This site poses a problem of mixed chemistry. The target, a DUF3791 domain-containing protein from Lentisphaerota, offers a mostly helical surface where charged side chains, many of them acidic, lie among small nonpolar patches. A binder has to cover the greasy parts without stranding polar groups away from water. Here the binder is a helical minibinder of 91 residues.

Target sequence: MEKKTESEEKLLFTSFCIEEYKAQHGLTGEDVVKLFEKYGVTDYLMAGFDVLHTLGRKMILADIDKFIETRRRKK

Starting binder: SKEDEKIIKRNRKRVKAKLARAIKERKQAKKEIKENKGDAKKHEKAKLVFKPLTKLIKILKEALKEGTLAALAWALDQAAIIELQVKLAAQ

Backbone model:
Amino acid sequence: MEKKTESEEKLLFTSFCIEEYKAQHGLTGEDVVKLFEKYGVTDYLMAGFDVLHTLGRKMILADIDKFIETRRRKK
Amino acid sequence: SKEDEKIIKRNRKRVKAKLARAIKERKQAKKEIKENKGDAKKHEKAKLVFKPLTKLIKILKEALKEGTLAALAWALDQAAIIELQVKLAAQ
């Protein structure tokens, strides 16, 4: 009976966020991966795992949208 | 149609290339699991890389066997997500 490590849980959380964001926005997984890498969302999710993984689905997805929008507004 | 055939050919080539790379990377990860049993951090990192690569290889092989436009497209979509997981695990 093998328990998942925190490192594995963070990776699974990131994959979960990609799949949910994909479904919400009607994008492909490739599109979401490119978007998340472009704006540093993956690193944000990994670093913020302790807090973010406790949020509900709607709150997580809204948080990701806000994270991206904040960074997209640069001149 | 001719357009579908072009896409199938392109995506088949992409899947084959990803499969070859994944096989090579999994072989290296398996070696690292064996060689680093005394280093818990390196051993865990190698296991975190090995498991998603096993899933990726299975998906890519099944897509080549199926060979349809839909199967190849789905496999490339899943590959993008899994390759990101491998990249993160290796950091």
């Amino acid at each position: 009976m093998e328990k998942k490590t925190e490192s594995e849980e963070k990776l699974l959380f990131t994959s979960f966020c990609i799949e949910e964001y994909k479904a919400q926005h009607g994008l492909t997984g490739e599109d979401v991966v490119k978007l998340f890498e472009k704006y540093g969302v993956t690193d944000y999710l990994m670093a913020g795992f302790d807090v973010l993984h406790t949020l509900g689905r709607k709150m997580i997805l809204a948080d990701i949208d806000k994270f991206i929008e904040t960074r997209r507004r640069k001149k | 149609s001719k357009e579908d055939e072009k896409i199938i050919k392109r995506n088949r080539k992409r899947v084959k290339a990803k499969l070859a790379r994944a096989i090579k990377e999994r072989k290296q990860a398996k070696k690292e699991i064996k060689e680093n049993k005394g280093d818990a951090k390196k051993h865990e990192k190698a296991k975190l890389v090995f498991k998603p690569l096993t899933k990726l290889i299975k998906i890519l092989k099944e897509a080549l066997k199926e060979g349809t436009l839909a199967a190849l497209a789905w496999a490339l979509d899943q590959a993008a997500i899994i390759e990101l997981q491998v990249k993160l695990a290796a950091q």

All structures and effects are computed rather than measured, with each effect coming from a comparison of predicted interfaces. Every round makes substitutions in the parent, the best binder so far, which at first is the starting design.

## Round 1: position 44

What does Glu44Gly do in the binder's second helix?

Result: Predicted affinity is lower, so the parent stays. Glu44 rests against target Thr5 and hydrogen bonds to it, whereas glycine keeps no steady contact. Binder Leu48 picks up target Ser7, apparently too little compensation. Glycine may also loosen the helix.

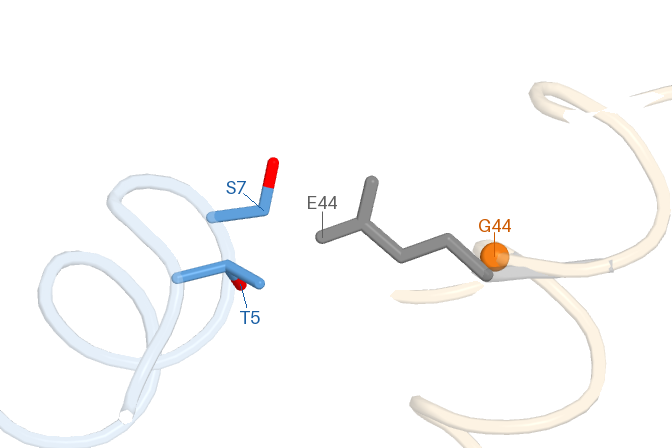
Glu44Gly near target Thr5 and Ser7, with the old side chain gray, the new one orange and target residues blue. Each close-up shows one of several predicted models, with close polar atoms joined by dashes; some don't hold up in repeat predictions, and the text doesn't count them.

## Round 2: position 81

How does Ile81Thr, in the third helix, fare?

Result: It lowers predicted affinity and is dropped. Ile81 lies against target Ile18, Glu19 and Gly29. The smaller threonine touches Ser15 and Ile18 and hydrogen bonds to Glu19. Binder Ala80 gains Gly29, while binder Gln85 loses its hydrogen bond to target Ser15. The new polar link probably cannot repay the lost nonpolar bulk.

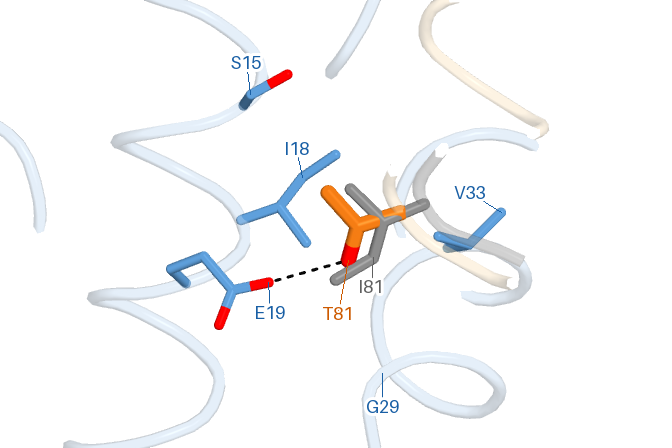
Ile81Thr with target Ser15, Ile18, Glu19 and Gly29.

## Round 3: position 43

What follows from His43Phe in the second helix?

Result: Predicted affinity is about the same, and the parent is kept. Neither ring makes steady contact with the target, which likely explains the indifference. Binder Leu48 again meets target Ser7, to no evident benefit.

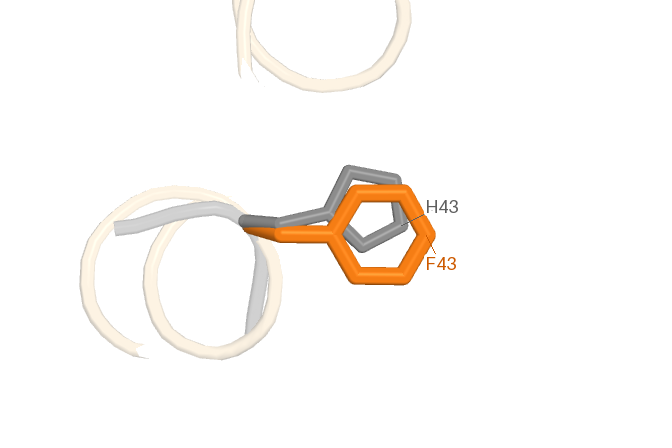
His43Phe, with no target residue near enough to draw.

## Round 4: position 77

What happens with Asp77Asn in the third helix?

Result: Predicted affinity is much lower, and the variant, which cannot be placed reliably on the target, is discarded. Asp77 forms a salt bridge with target Lys22 and a hydrogen bond to the backbone of Gly29. Asparagine has nearly the same shape but no charge, suggesting that the charge matters.

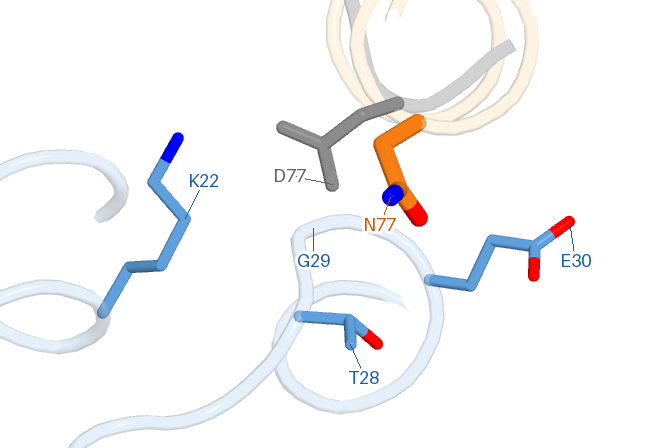
Asp77Asn with target Lys22, Thr28, Gly29 and Glu30.

## Round 5: positions 47 and 81

How does Lys47Arg, in the second helix, combine with Ile81Thr?

Result: The pair gives lower predicted affinity and is not kept. Lys47 only grazes target Glu2, and arginine finds no steady partner. Thr81 repeats its earlier contacts, while binder Glu44 comes close to the like charge of target Glu8. Since Ile81Thr is unfavorable alone, it could account for the decline.

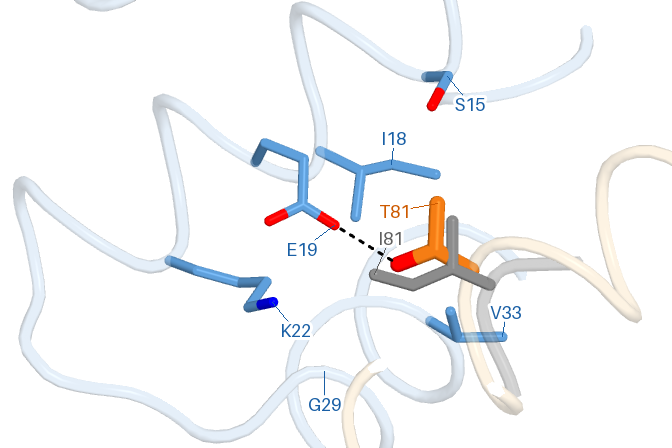
Ile81Thr in the double variant, with target Ser15, Ile18, Glu19 and Gly29.

## Round 6: position 88

What is the effect of Leu88Lys, near the end of the third helix?

Result: Predicted affinity falls sharply, leaving the variant's placement uncertain and the parent unchanged. Leu88 sits against target Leu11 and Thr42. Lysine would bring a charged tip into this largely nonpolar contact, where shedding water is likely to be costly.

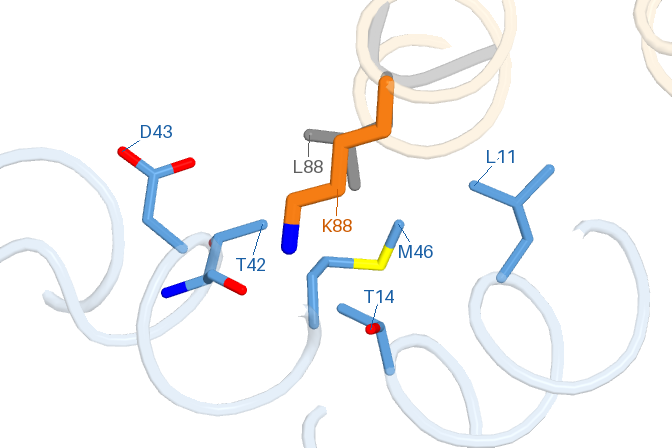
Leu88Lys laid onto the parent's pose, near target Leu11, Thr14, Thr42 and Asp43.

## Round 7: position 14

What does Arg14Tyr do in the first helix?

Result: There is no appreciable change in predicted affinity, so Arg14 stays. It only brushes target Glu30, and tyrosine has no lasting contact. Opposite charges that hardly meet seem to contribute little.

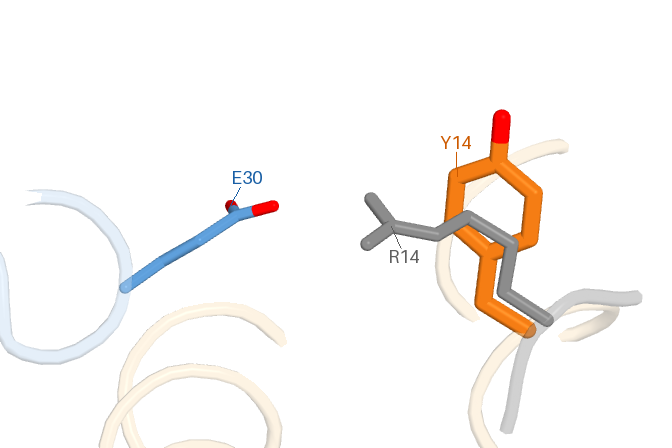
Arg14Tyr near target Glu30.

## Round 8: position 24

How does the first helix respond to the charge reversal Lys24Glu?

Result: Predicted affinity holds level, and the parent remains. Neither side chain engages the target, so the sign of this charge appears unimportant to the interface.

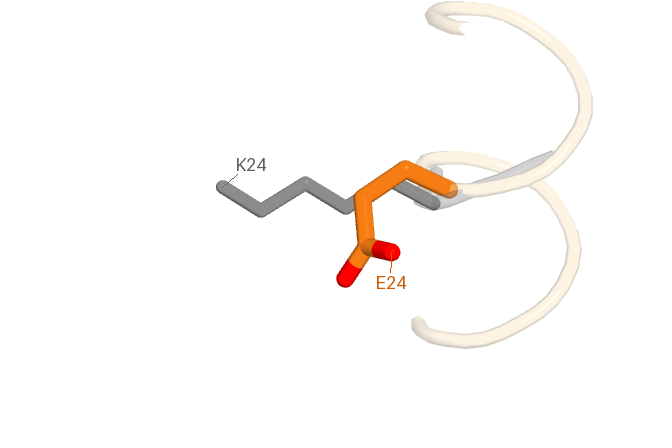
Lys24Glu, with no target residue within drawing range.

## Round 9: position 77

What comes of Asp77Ala?

Result: Much lower predicted affinity rules it out, and no dependable binding arrangement emerges. Alanine suits a helix, but its methyl group can replace neither the salt bridge to target Lys22 nor the hydrogen bond to the Gly29 backbone.

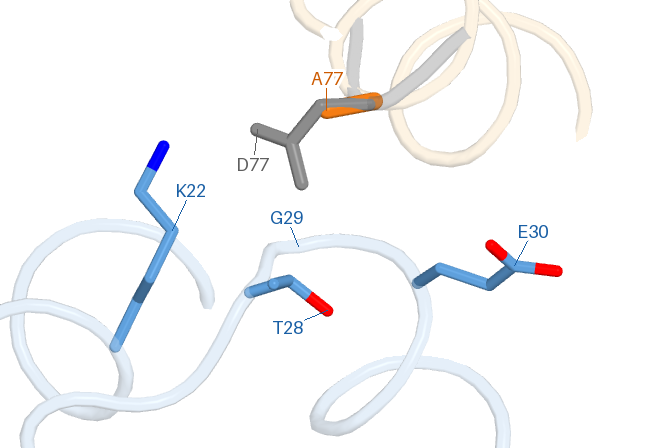
Asp77Ala laid onto the parent's pose, beside target Lys22 and Gly29.

## Round 10: position 77

And what of Asp77Glu?

Result: Predicted affinity is again far lower, with the docking in doubt, so Asp77 stays. Glutamate keeps the charge but carries it one carbon farther out. The inference is that reach matters too, with aspartate's shorter arm suited to meeting target Lys22 and the Gly29 backbone together.

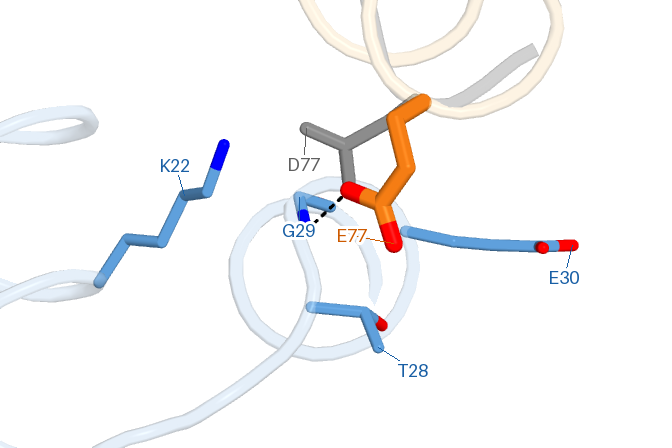
Asp77Glu with target Lys22, Thr28, Gly29 and Glu30.

## Round 11: positions 80 and 88

How do Ala80Tyr and Leu88Phe fare together in the third helix?

Result: They give much lower predicted affinity and no trustworthy placement, and both are dropped. In the parent, Ala80 lies against target Glu30, and Leu88 against Leu11 and Thr42. An aromatic ring could crowd either spot, but the blame cannot be divided.

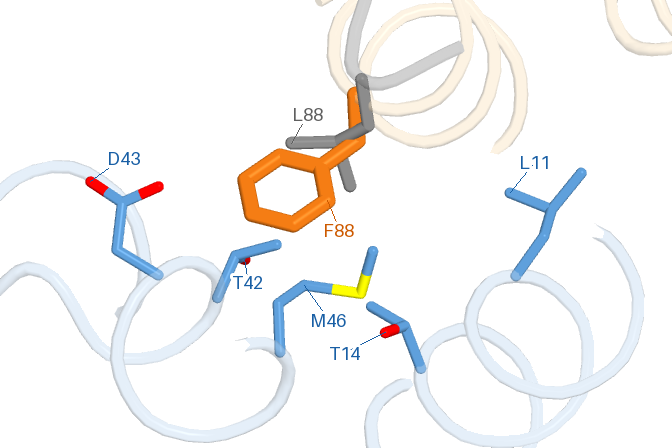
Leu88Phe with target Leu11, Thr14, Thr42 and Asp43.

## Round 12: positions 80 and 87

What do Ala80His and Lys87Asn, both in the third helix, bring?

Result: Predicted affinity is far below the parent's, and the pair is set aside with its docking unresolved. Histidine adds bulk where Ala80 meets target Glu30, while neutral asparagine cannot keep Lys87's salt bridge to target Glu37. Either change, or both, could be responsible.

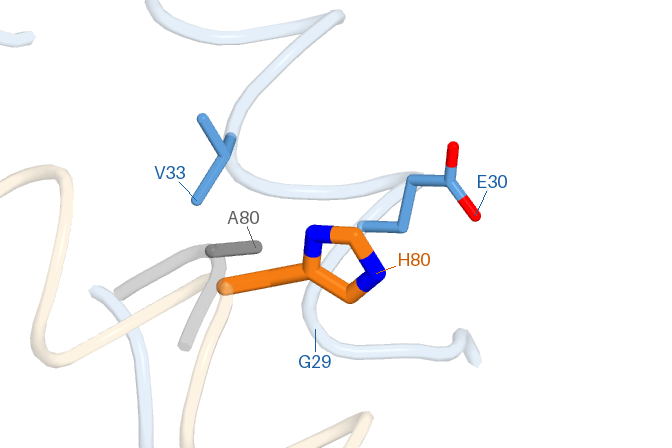
Ala80His with target Gly29, Glu30 and Val33.

## Round 13: position 48

What happens with Leu48Ala in the second helix?

Result: The substitution lowers predicted affinity greatly and is discarded, with the binder's position left uncertain. Leu48 covers target Leu11 and part of Glu8. Alanine is probably too short to do so, which suggests that this nonpolar contact is the second helix's anchor.

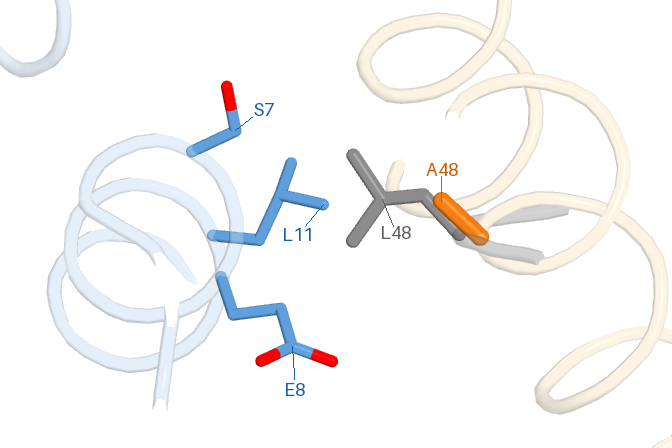
Leu48Ala with target Ser7, Glu8 and Leu11.

## Round 14: position 77

How does Asp77His compare with the parent?

Result: Its predicted affinity is much lower and its placement unreliable, so the parent stands. Histidine can hydrogen bond, but it is bulkier and offers target Lys22 no negative charge. Together, the variants here point to a need for both aspartate's charge and its length.

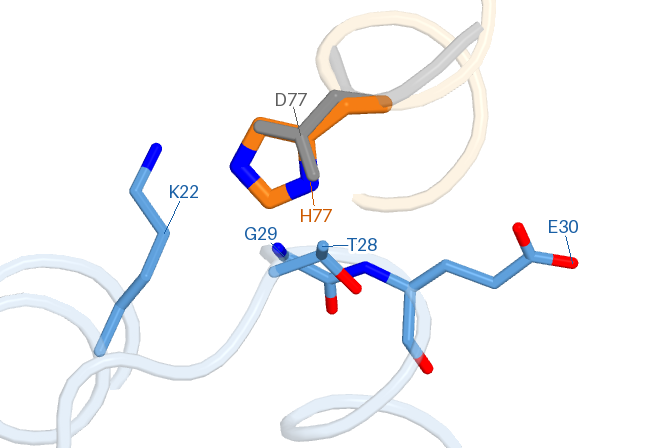
Asp77His laid onto the parent's pose, beside target Lys22 and Gly29.

## Round 15: positions 74 and 85

What do Trp74Tyr and Gln85Leu do together in the third helix?

Result: Predicted affinity is much higher, and this variant becomes the parent. Neither aromatic residue at 74 contacts the target steadily. Leu85 gives up glutamine's hydrogen bond to target Ser15 but still lies against it, and binder Leu48 adds target Ser7. A nonpolar, helix-favoring residue may be easier to bury here than an amide. Still, the contacts do not fully explain the gain, and neither substitution is tested alone.

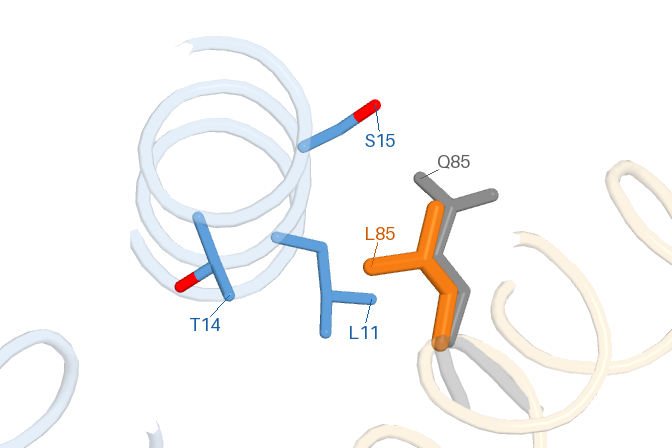
Gln85Leu with target Leu11, Thr14 and Ser15.

## Round 16: position 78

What is the effect of Gln78Trp in the parent's third helix?

Result: Predicted affinity comes out lower, so Gln78 is retained. Glutamine hydrogen bonds to target Glu19, which tryptophan only skims. Binder Asp77 settles against target Thr28 and Gly29, while binder Lys51 loses its salt bridge to target Glu8. A large ring seems a poor partner for the charged Glu19.

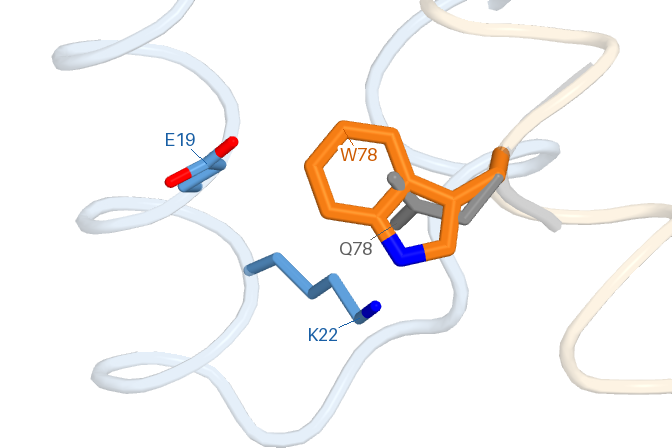
Gln78Trp with target Glu19 and Lys22.

## Round 17: positions 80 and 85

How does the third helix take Ala80Asp with Leu85Val?

Result: Predicted affinity is essentially unchanged, and neither is carried forward. Asp80 touches target Gly29 as well as Glu30, and Val85 reaches Leu11 as well as Ser15. Binder Ile81 adds target Lys22 and Val32, and binder Ala89 adds Leu11. The wider contact may be offset by placing an acid beside Glu30, or by valine's weaker preference for helices.

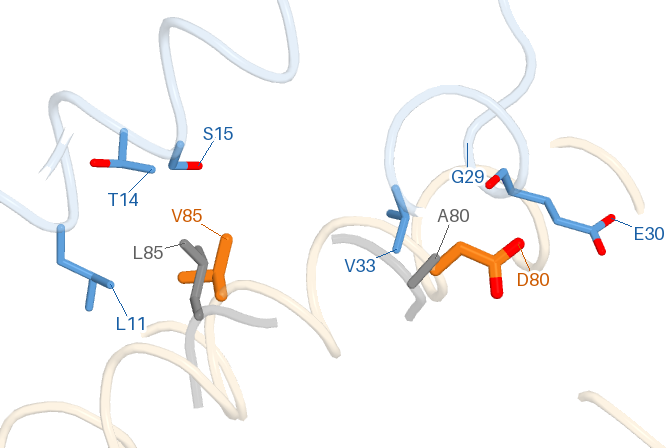
Ala80Asp and Leu85Val with target Leu11, Ser15, Gly29 and Glu30.

## Round 18: position 78

What does Gln78Arg do?

Result: It gives higher predicted affinity and joins Tyr74 and Leu85 in the new parent. The hydrogen bond to target Glu19 becomes a salt bridge, which apparently outweighs the nearby positive charge of target Lys22. Binder Ala80, Ile81 and Ala89 gain target Gly29, Lys22 and Leu11 respectively, while binder Leu88 leaves Leu11. The Lys51 bridge to target Glu8 is lost here too, so its loss alone probably does not explain the tryptophan result.

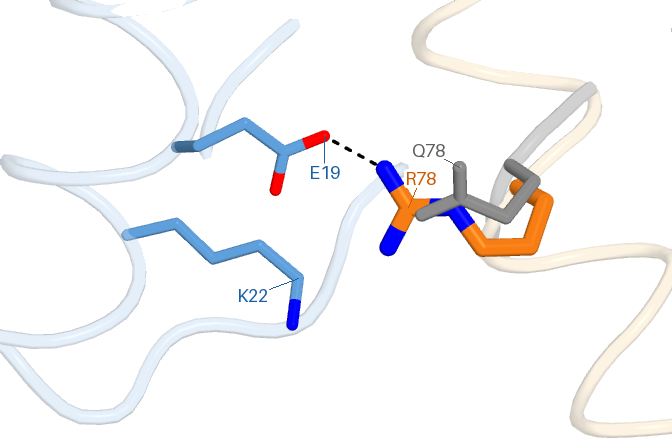
Gln78Arg with target Glu19 and Lys22.

## Round 19: positions 44 and 84

What follows from Glu44Ile in the second helix and Leu84Lys in the third?

Result: Predicted affinity is much lower, and the parent is kept. Ile44 loses glutamate's hold on target Thr5. Lys84 keeps leucine's contacts with target Val33, Glu37 and Thr42 and adds a salt bridge to Glu37, but binder Ala80 and Ile81 lose target Gly29 and Lys22 respectively. Burying a charge beside Val33 may cost more than the bridge returns, though the loss at Thr5 could contribute too.

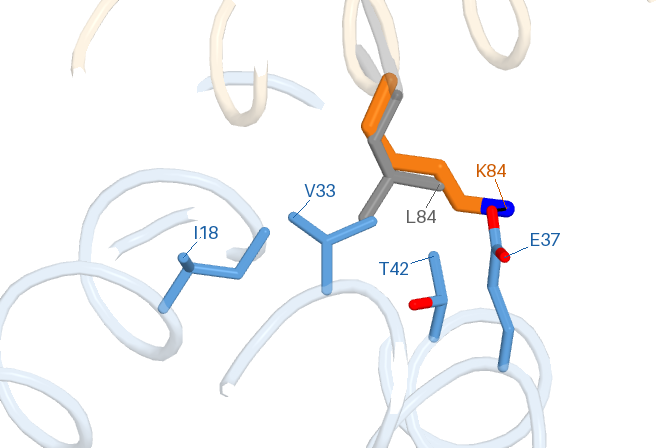
Leu84Lys with target Ile18, Val33, Glu37 and Thr42.

## What this target wants

The best design is the one from round 18. It carries Trp74Tyr, Gln78Arg and Gln85Leu, with a confidently modelled interface and much higher predicted affinity than the start.

Final binder: SKEDEKIIKRNRKRVKAKLARAIKERKQAKKEIKENKGDAKKHEKAKLVFKPLTKLIKILKEALKEGTLAALAYALDRAAIIELLVKLAAQ

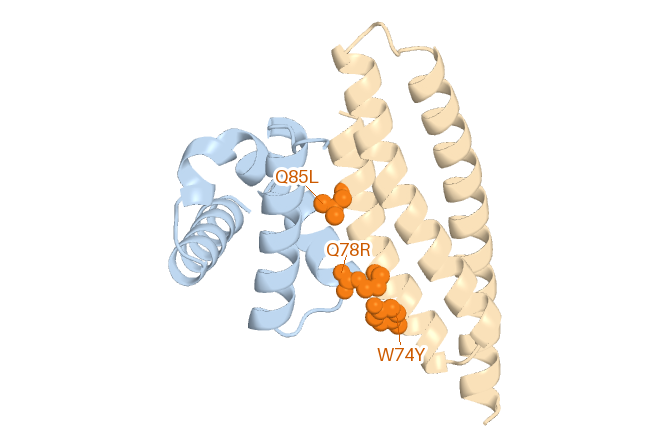
The final complex, with the target pale blue, the binder pale orange and the side chains that differ from the start as orange spheres.

The predictions favor a third helix that combines well-placed charges with aliphatic side chains. Position 77 is the strictest tested, where only aspartate serves against target Lys22 and the Gly29 backbone. Arginine at 78 suits target Glu19. Isoleucine at 81 covers target Ile18, and leucines at 84 and 88 meet Val33 and Thr42. Leucine at 85, against target Ser15, is favored in company with Tyr74. Lys87 pairs with target Glu37, though its value is never isolated.

On the second helix, the predictions favor Leu48 over target Leu11 and Glu44 bonded to target Thr5. The changes tried at binder positions 14, 24 and 43 make little difference.

They argue against replacing Asp77, shrinking Leu48 or Ile81, and putting tryptophan at 78 or lysine at 88. Rings at 80 and 88 and lysine at 84 are also suspect, on evidence from paired substitutions only. An added hydrogen bond or salt bridge is no guarantee of higher predicted affinity when it comes at the expense of a nonpolar side chain.